Researcher: The target, a DarT domain-containing protein from Microbulbifer, presents aromatic side chains mixed with arginines and an aspartate, mostly on loops. A binder has to cover greasy rings while accommodating the charges beside them.

Target sequence: MQAHGISALWYLVHRLHVPSILTHGILSHCQAHERGLVQADISCASVQARRAWRRLPCGSALHGFAPLYLVPRNPMSFALRHRLPELCLVQVAVAVADQPGGYLSDGNAASPRTRFFQGATALAQLPWAVLRARFWCDMIDGRRSRCAEVLVPGRVDAAHIERVLCFDSDTQAALARENRPVIQAHALF

Starting 64-residue minibinder: MIKKSDFTKEQQKVLKDLLFLSYYMTSKEFKKVAKKSLKKAGLKEVEKYLKDMDELKELLEKIF

Folding the sequences together gives this model.
Amino acid sequence: MQAHGISALWYLVHRLHVPSILTHGILSHCQAHERGLVQADISCASVQARRAWRRLPCGSALHGFAPLYLVPRNPMSFALRHRLPELCLVQVAVAVADQPGGYLSDGNAASPRTRFFQGATALAQLPWAVLRARFWCDMIDGRRSRCAEVLVPGRVDAAHIERVLCFDSDTQAALARENRPVIQAHALF
Amino acid sequence: MIKKSDFTKEQQKVLKDLLFLSYYMTSKEFKKVAKKSLKKAGLKEVEKYLKDMDELKELLEKIF
């Protein structure tokens, strides 16, 4: 990861979920719903319907994995741009990409064109030209590829959470008592 | 050299919004939005960059 310029992994979430995430970790879709931890769902129903049908090469459901983005500035921020004050980016240690049973995707996992990779050669399969680009929308398949994911089985342990980035000072103040740094960082959205 | 202090607070907001959009639009889409927004905000010195979207995007990143 770091040899490719990736120093952290990213999880976009509604700010109301941050206290739970800092305690329980980043849960897969299935685990979060089973435990009743979803208070404000920012997901698109049609995207979640497509993800519900996706299976990884091992046969396991995609919804059994916690999704992390390789780059924080990706099409999801634009899709949710009118709600950015409600959102946080949770910064996660890159080491979680090495967890057993995990996958890398070469783009948005909801897309039928997206492939999933595992093991020592998985990093080489990623669209690094798009992921390193400052401006990706003119690149072939740039929007899909910019959403490349790390897929962690079940959950990401809270110990791997480094800090929380927020859009504005109101959210920063609302989370001021949390036991991780909460940093206002417009530029990463 | 163009810098942030050359602009009013309202003009800075327009430029910041354009920087955000520059990441999420194709050059064709962005040029259309940028041309309209820069003219409306009276940002003549920045309008000179509309001939080359790479130069405009680079300027916007440099300002902020």
């Amino acid at each position: 990861m770091q040899a490719h310029g990736i120093s952290a992994l990213w999880y976009l979430v509604h700010r109301l979920h941050v206290p739970s995430i800092l305690t329980h970790g980043i849960l897969s879709h299935c685990q979060a719903h089973e435990r009743g931890l979803v208070q404000a769902d920012i997901s698109c129903a049609s995207v979640q319907a497509r993800r519900a049908w996706r299976r990884l090469p091992c046969g396991s459901a995609l919804h059994g994995f916690a999704p992390l983005y390789l780059v924080p500035r990706n099409p999801m921020s634009f899709a949710l741009r009118h709600r950015l004050p409600e959102l946080c980016l949770v910064q996660v240690a890159v080491a979680v990409a090495d967890q057993p049973g995990g996958y890398l995707s070469d783009g948005n996992a909801a897309s039928p064109r997206t492939r999933f990779f595992q093991g020592a050669t998985a990093l080489a399969q990623l669209p690094w030209a798009v992921l390193r680009a400052r401006f990706w929308c003119d690149m072939i398949d740039g929007r899909r590829s910019r959403c490349a994911e790390v897929l962690v089985p079940g959950r990401v342990d809270a110990a791997h959470i480094e800090r929380v980035l927020c859009f504005d000072s109101d959210t920063q103040a609302a989370l001021a008592r949390e036991n991780r740094p909460v940093i206002q960082a417009h530029a990463l959205f | 050299m163009i810098k942030k202090s050359d602009f009013t607070k309202e003009q800075q907001k327009v430029l910041k919004d354009l920087l955000f959009l520059s990441y999420y639009m194709t050059s064709k889409e962005f040029k259309k939005v940028a041309k309209k927004s820069l003219k409306k905000a009276g940002l003549k010195e920045v309008e000179k960059y509309l001939k080359d979207m790479d130069e405009l995007k680079e300027l916007l990143e440099k300002i902020f």

Modeller: All structures and binding outcomes here are computed, with no measurements behind them. Initially, the binder's Phe20, Tyr23 and Tyr24 on helix 1 meet the target's aromatic residues, while helices 2 and 4 reach neighbouring loop positions. Every residue we number above 64 is the target's, and the rest are the binder's. Each candidate is compared with the baseline, the best design so far.

Researcher: Can I order S27N without worrying about losing binding?

Modeller: No, predicted binding drops sharply. Ser27 on helix 2 hydrogen-bonds to target Asp138 through backbone and side chain. With the larger asparagine, this candidate has no reliable placement, so the cause is unclear.

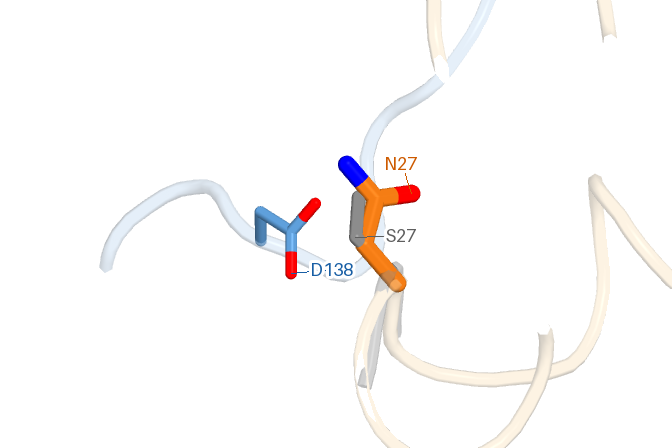
S27N is overlaid on the earlier pose beside target Asp138, with the old side chain gray, the new one orange and the target blue. Dashes in these pictures mark polar contacts in a single prediction; the text counts only contacts that most of the models share.

Researcher: Would K57M likely compromise the binder's hold?

Modeller: Yes, severely, in the prediction. Lys57 on helix 4 rests against target Phe135. Methionine is similarly long but uncharged, and no dependable complex emerges, suggesting that a greasy chain alone is insufficient here.

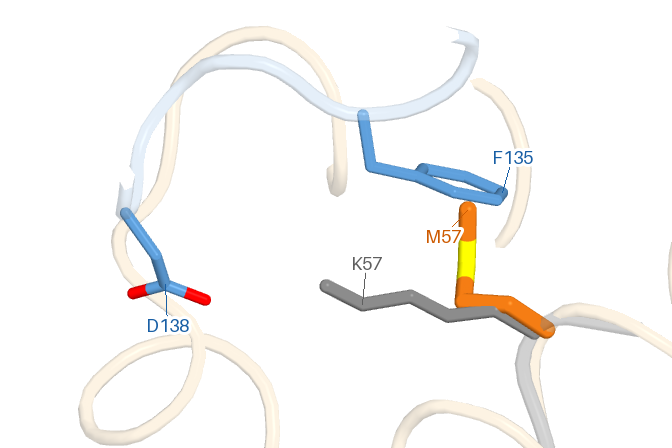
K57M is overlaid on the earlier pose near target Phe135 and Asp138.

Researcher: Consider E58K. Does it raise, lower or preserve binding?

Modeller: It lowers predicted binding. Glu58 on helix 4 only grazes target Arg134, and lysine finds no lasting contact. Reversing the charge near an arginine probably turns attraction into repulsion.

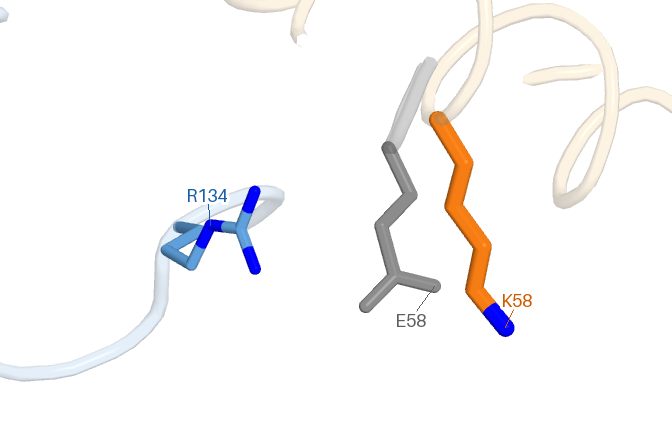
E58K is shown with target Arg134.

Researcher: Tell me what Y24F does to affinity.

Modeller: It greatly lowers computed affinity. Tyr24 nestles among target Arg73, Asn74, Pro75, Ser77, Phe78 and Trp136. Its backbone hydrogen-bonds to Arg143, and its hydroxyl to the backbone of Phe189. Phenylalanine lacks only that hydroxyl, yet the binder's placement becomes uncertain, so that bond probably anchors the ring.

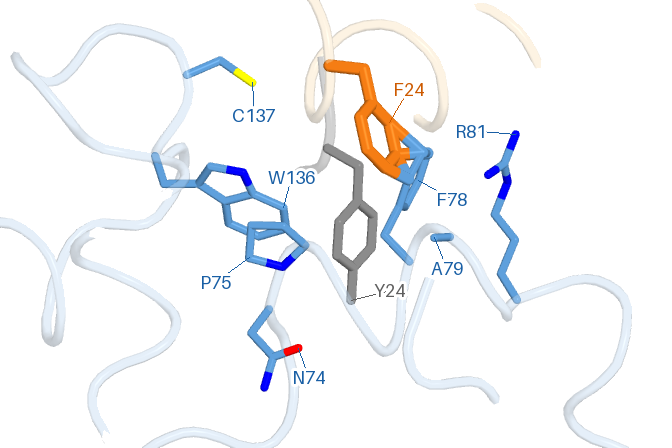
Y24F is shown among target residues including Asn74, Phe78 and Trp136.

Researcher: In the model, does Y24H tighten or loosen the complex?

Modeller: It loosens the modelled complex. Histidine keeps the Phe189 hydrogen bond, but its smaller ring lies against Phe78 alone. The binder shifts and Tyr23 loses its contacts. New salt bridges from Lys4 and Lys16 to target Asp170 and Asp168 apparently cannot compensate.

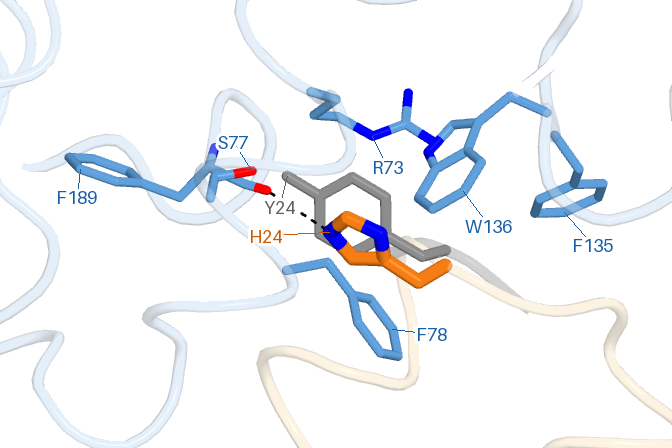
Y24H is shown near target Phe78, Trp136 and Phe189, with the old binder overlaid on the new pose.

Researcher: Can I order Y23K+K57R without risking binding?

Modeller: No, binding is expected to drop. Tyr23 lies against target Arg73, Phe135 and Trp136, whereas lysine keeps only the Phe135 packing and brings positive charge near Arg73. Arg57 retains Phe135 and adds a salt bridge to Asp138. Losing the ring plausibly outweighs that gain, though neither substitution is isolated.

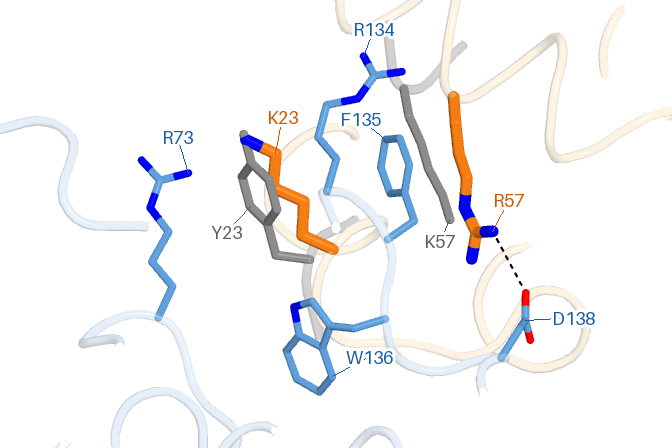
Y23K+K57R is shown with target Arg73, Phe135, Trp136 and Asp138.

Researcher: Would Y24K+E61Y compromise the hold?

Modeller: Yes, the predicted hold weakens greatly. Lysine removes the ring at 24, and tyrosine replaces Glu61 on helix 4, which pairs with target Arg134 and touches Phe135. No trustworthy arrangement results. Earlier candidates cast suspicion on position 24, without clearing 61.

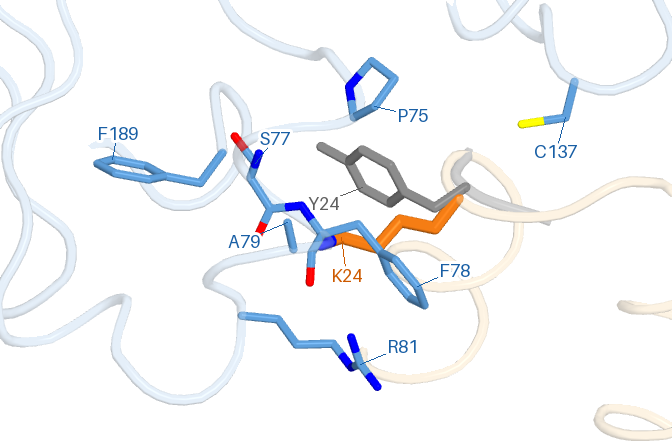
Y24K is overlaid on the earlier pose near target Pro75, Phe78 and Phe189.

Researcher: Consider T26S. Is binding raised, lowered or preserved?

Modeller: Predicted binding is much lower. Thr26, in the loop after helix 1, sits against target Cys137. Serine merely brushes that region, and Phe20 loses target Phe189. Threonine's methyl group may help seat the loop.

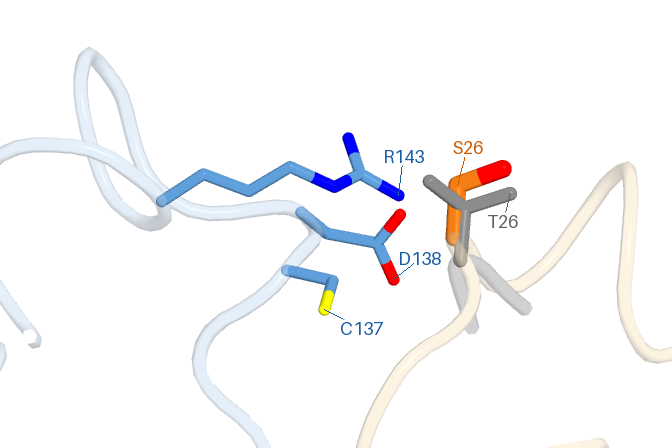
T26S is shown with target Cys137, Asp138 and Arg143.

Researcher: What does E29Q do to affinity?

Modeller: It lowers predicted affinity. Glu29 on helix 2 forms a salt bridge with target Arg143, while neutral glutamine has no stable partner. The binder moves, and Tyr23 and Tyr24 both lose contacts, suggesting that the charge helps orient it.

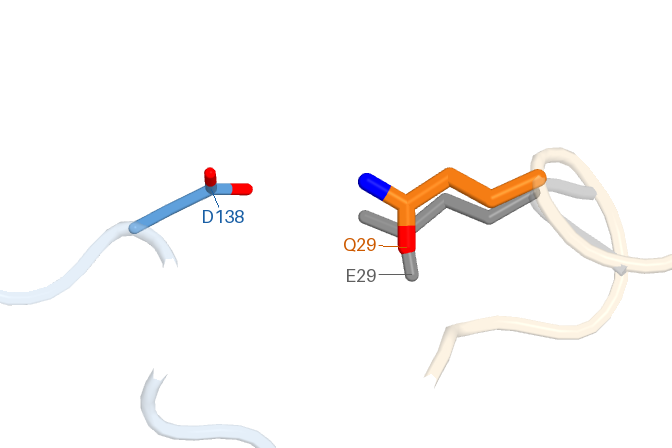
E29Q is shown near target Asp138, with the old binder overlaid on the new pose.

Researcher: Does E29D+K57Q tighten or loosen the modelled complex?

Modeller: The modelled complex loosens greatly, leaving no well-defined placement. The shorter aspartate may struggle to reach target Arg143, and glutamine removes the charge from the side chain beside Phe135. Either could be responsible.

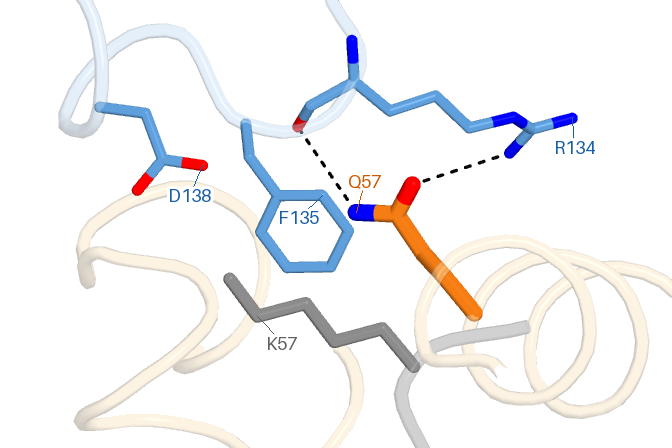
K57Q is shown with target Arg134, Phe135 and Asp138.

Researcher: Can I order S27K and expect to keep binding?

Modeller: No, predicted binding falls steeply. Although lysine could in principle pair with target Asp138, it loses serine's hydrogen bonds and holds nothing steadily. The binder repositions, forming salt bridges elsewhere but pulling Tyr23 off its partners.

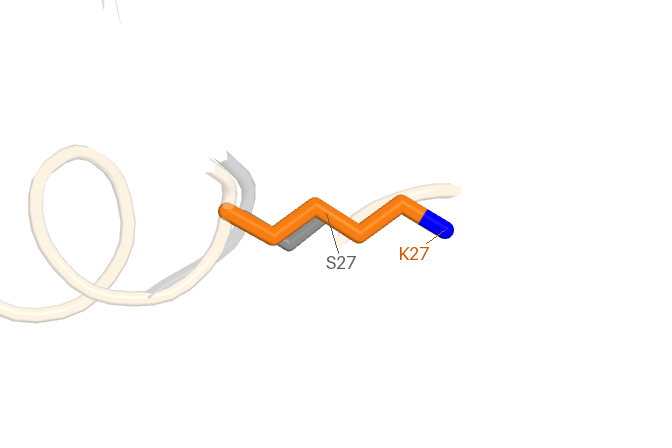
S27K is shown with the old binder overlaid on the new pose and no target residue near enough to draw.

Researcher: Would E58Q+E61G compromise the hold?

Modeller: Yes, the computed hold is far weaker. Gln58 has no persistent contact, and Gly61 gives up both the Arg134 salt bridge and the Phe135 packing. Glycine may also destabilise helix 4, but the two substitutions' effects cannot be separated.

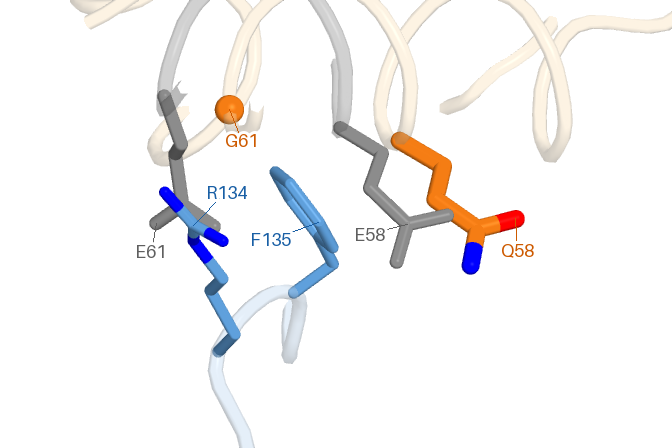
E58Q+E61G is shown with target Arg134 and Phe135.

Researcher: Consider E61F. Does it raise, lower or preserve binding?

Modeller: It raises predicted binding and enters the baseline. Phenylalanine trades glutamate's salt bridge and Phe135 contact for packing against target Arg134, while Lys57 gains a salt bridge to Asp138. Arginine's long chain and flat head can suit a nonpolar neighbour, which may explain the gain.

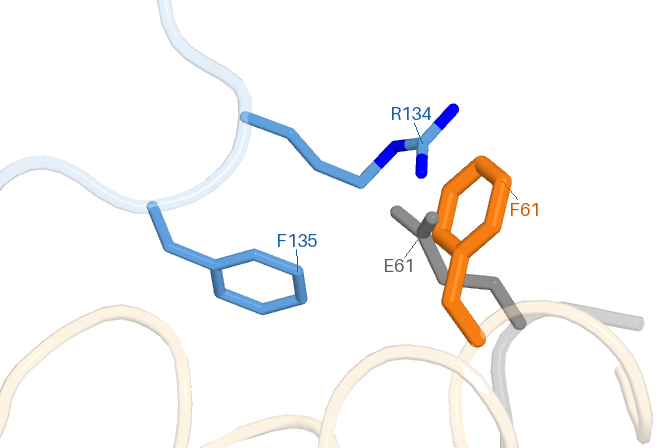
E61F is shown with target Arg134 and Phe135.

Researcher: Tell me what F61L does to affinity.

Modeller: Predicted affinity is about unchanged, so the baseline keeps Phe61. Leucine touches target Arg134 and Phe135, while Lys57 loses its salt bridge. Hydrophobic bulk seems sufficient here, even without a ring.

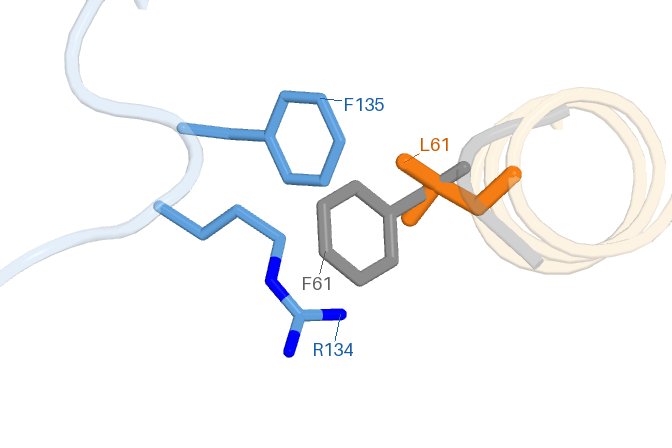
F61L is shown with target Arg134 and Phe135.

Researcher: In the model, does S27N+L43I tighten or loosen the complex?

Modeller: It tightens the modelled complex, and both substitutions join the baseline. Asn27 keeps the backbone hydrogen bond to target Asp138 and replaces the side-chain bond with packing. Thr26 also settles against Asp138, while Lys57 loses its bridge to it. Loop position 43 has no stable target contact before or after. Since S27N alone fares badly in the starting design, its effect may depend on Phe61 or Ile43; the contacts do not explain the reversal.

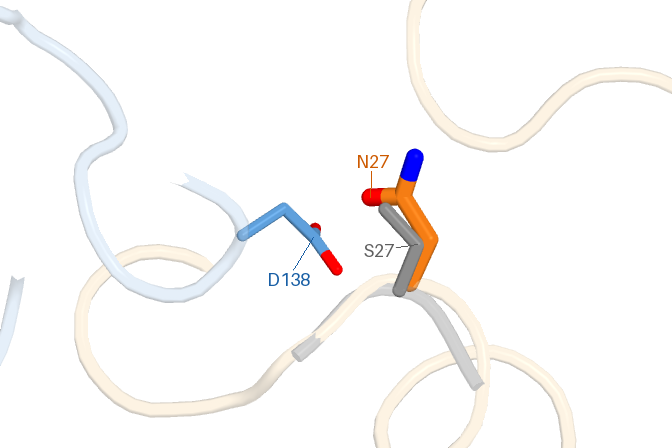
S27N is shown with target Asp138.

Researcher: Can I order L21K+E58K without worrying about binding?

Modeller: No, expect a large drop. In this baseline, Leu21 on helix 1 touches target Phe78, and Glu58 forms a salt bridge with Arg134. The lysines yield no credible docking. Positive charge could be unwelcome at either spot.

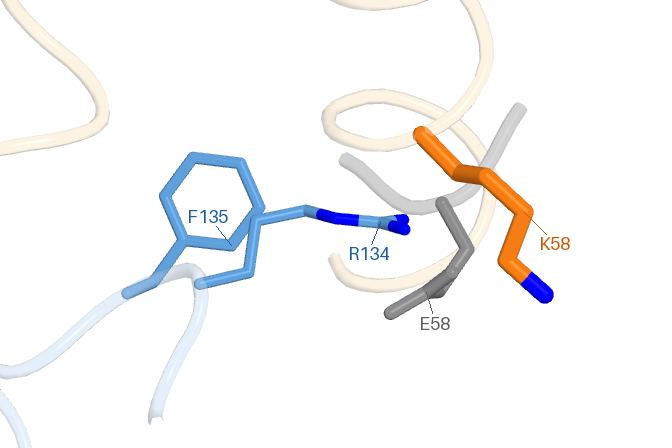
E58K is shown with target Arg134 and Phe135.

Researcher: Would E58D+F61L compromise the hold?

Modeller: Yes, the predicted hold weakens. Asp58 loses the bridge to target Arg134, while Leu61 contacts Arg134 and Phe135. F61L alone is about neutral on the previous baseline, so aspartate's shorter reach is the likelier cause.

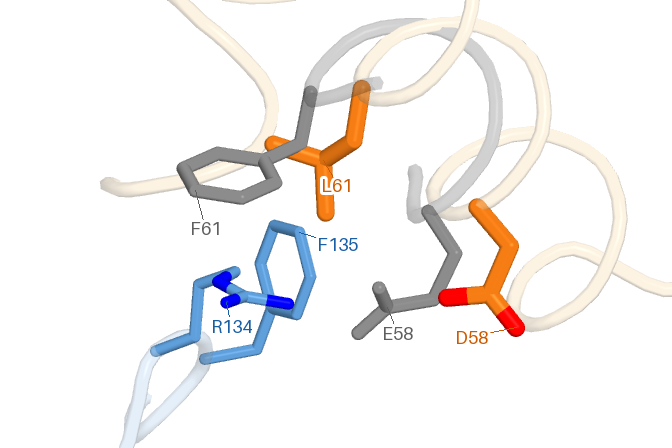
E58D+F61L is shown with target Arg134 and Phe135.

Researcher: Consider F20M+L21E. Does binding rise, fall or hold?

Modeller: Predicted binding falls. Phe20 spans target Phe78, Arg81 and Phe189, but methionine keeps only Phe189, and Glu21 loses leucine's contact with Phe78. Uncovering that ring probably costs binding, though each substitution's share is unknown.

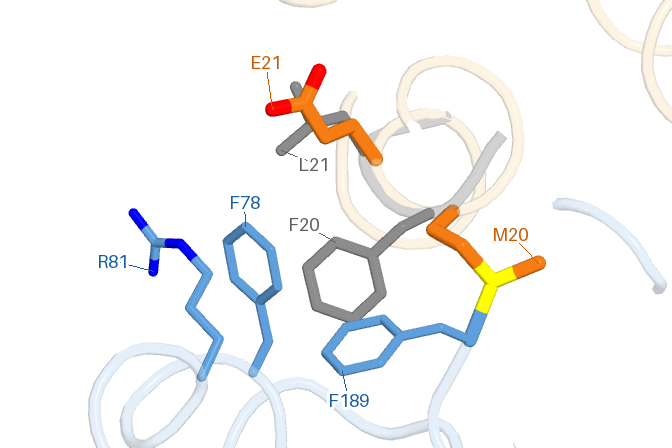
F20M+L21E is shown with target Phe78, Arg81 and Phe189.

Researcher: Which design is best overall?

Modeller: The one carrying S27N+L43I+E61F, which has a confidently modelled interface and is predicted to bind far better than the start.

Its sequence: MIKKSDFTKEQQKVLKDLLFLSYYMTNKEFKKVAKKSLKKAGIKEVEKYLKDMDELKELLFKIF

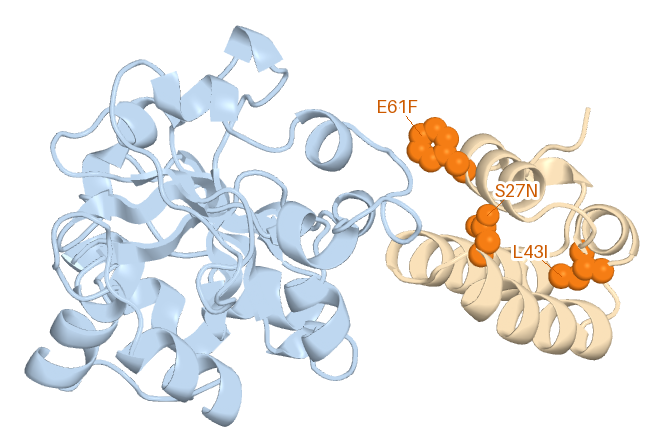
The final complex shows the target in pale blue and the binder in pale orange, with S27N+L43I+E61F as orange spheres.

Researcher: What does this target want from a binder?

Modeller: The predictions favor an aromatic and hydrophobic face on helix 1: Phe20 and Leu21 over target Phe78, Tyr23 against Arg73, Phe135 and Trp136, and Tyr24 supplying both a broad ring and a hydroxyl for the Phe189 backbone. They favor threonine at 26 and a compact polar residue at 27 beside target Asp138, with asparagine depending on context.

Around that centre, they prefer glutamates at 29 and 58, long enough to reach target Arg143 and Arg134, lysine at 57 against Phe135, and phenylalanine or leucine at 61 against Arg134. They disfavor new lysines near the target's arginines or at 27, neutralising or shortening those glutamates, and trimming even a hydroxyl from Tyr24 or a methyl from Thr26.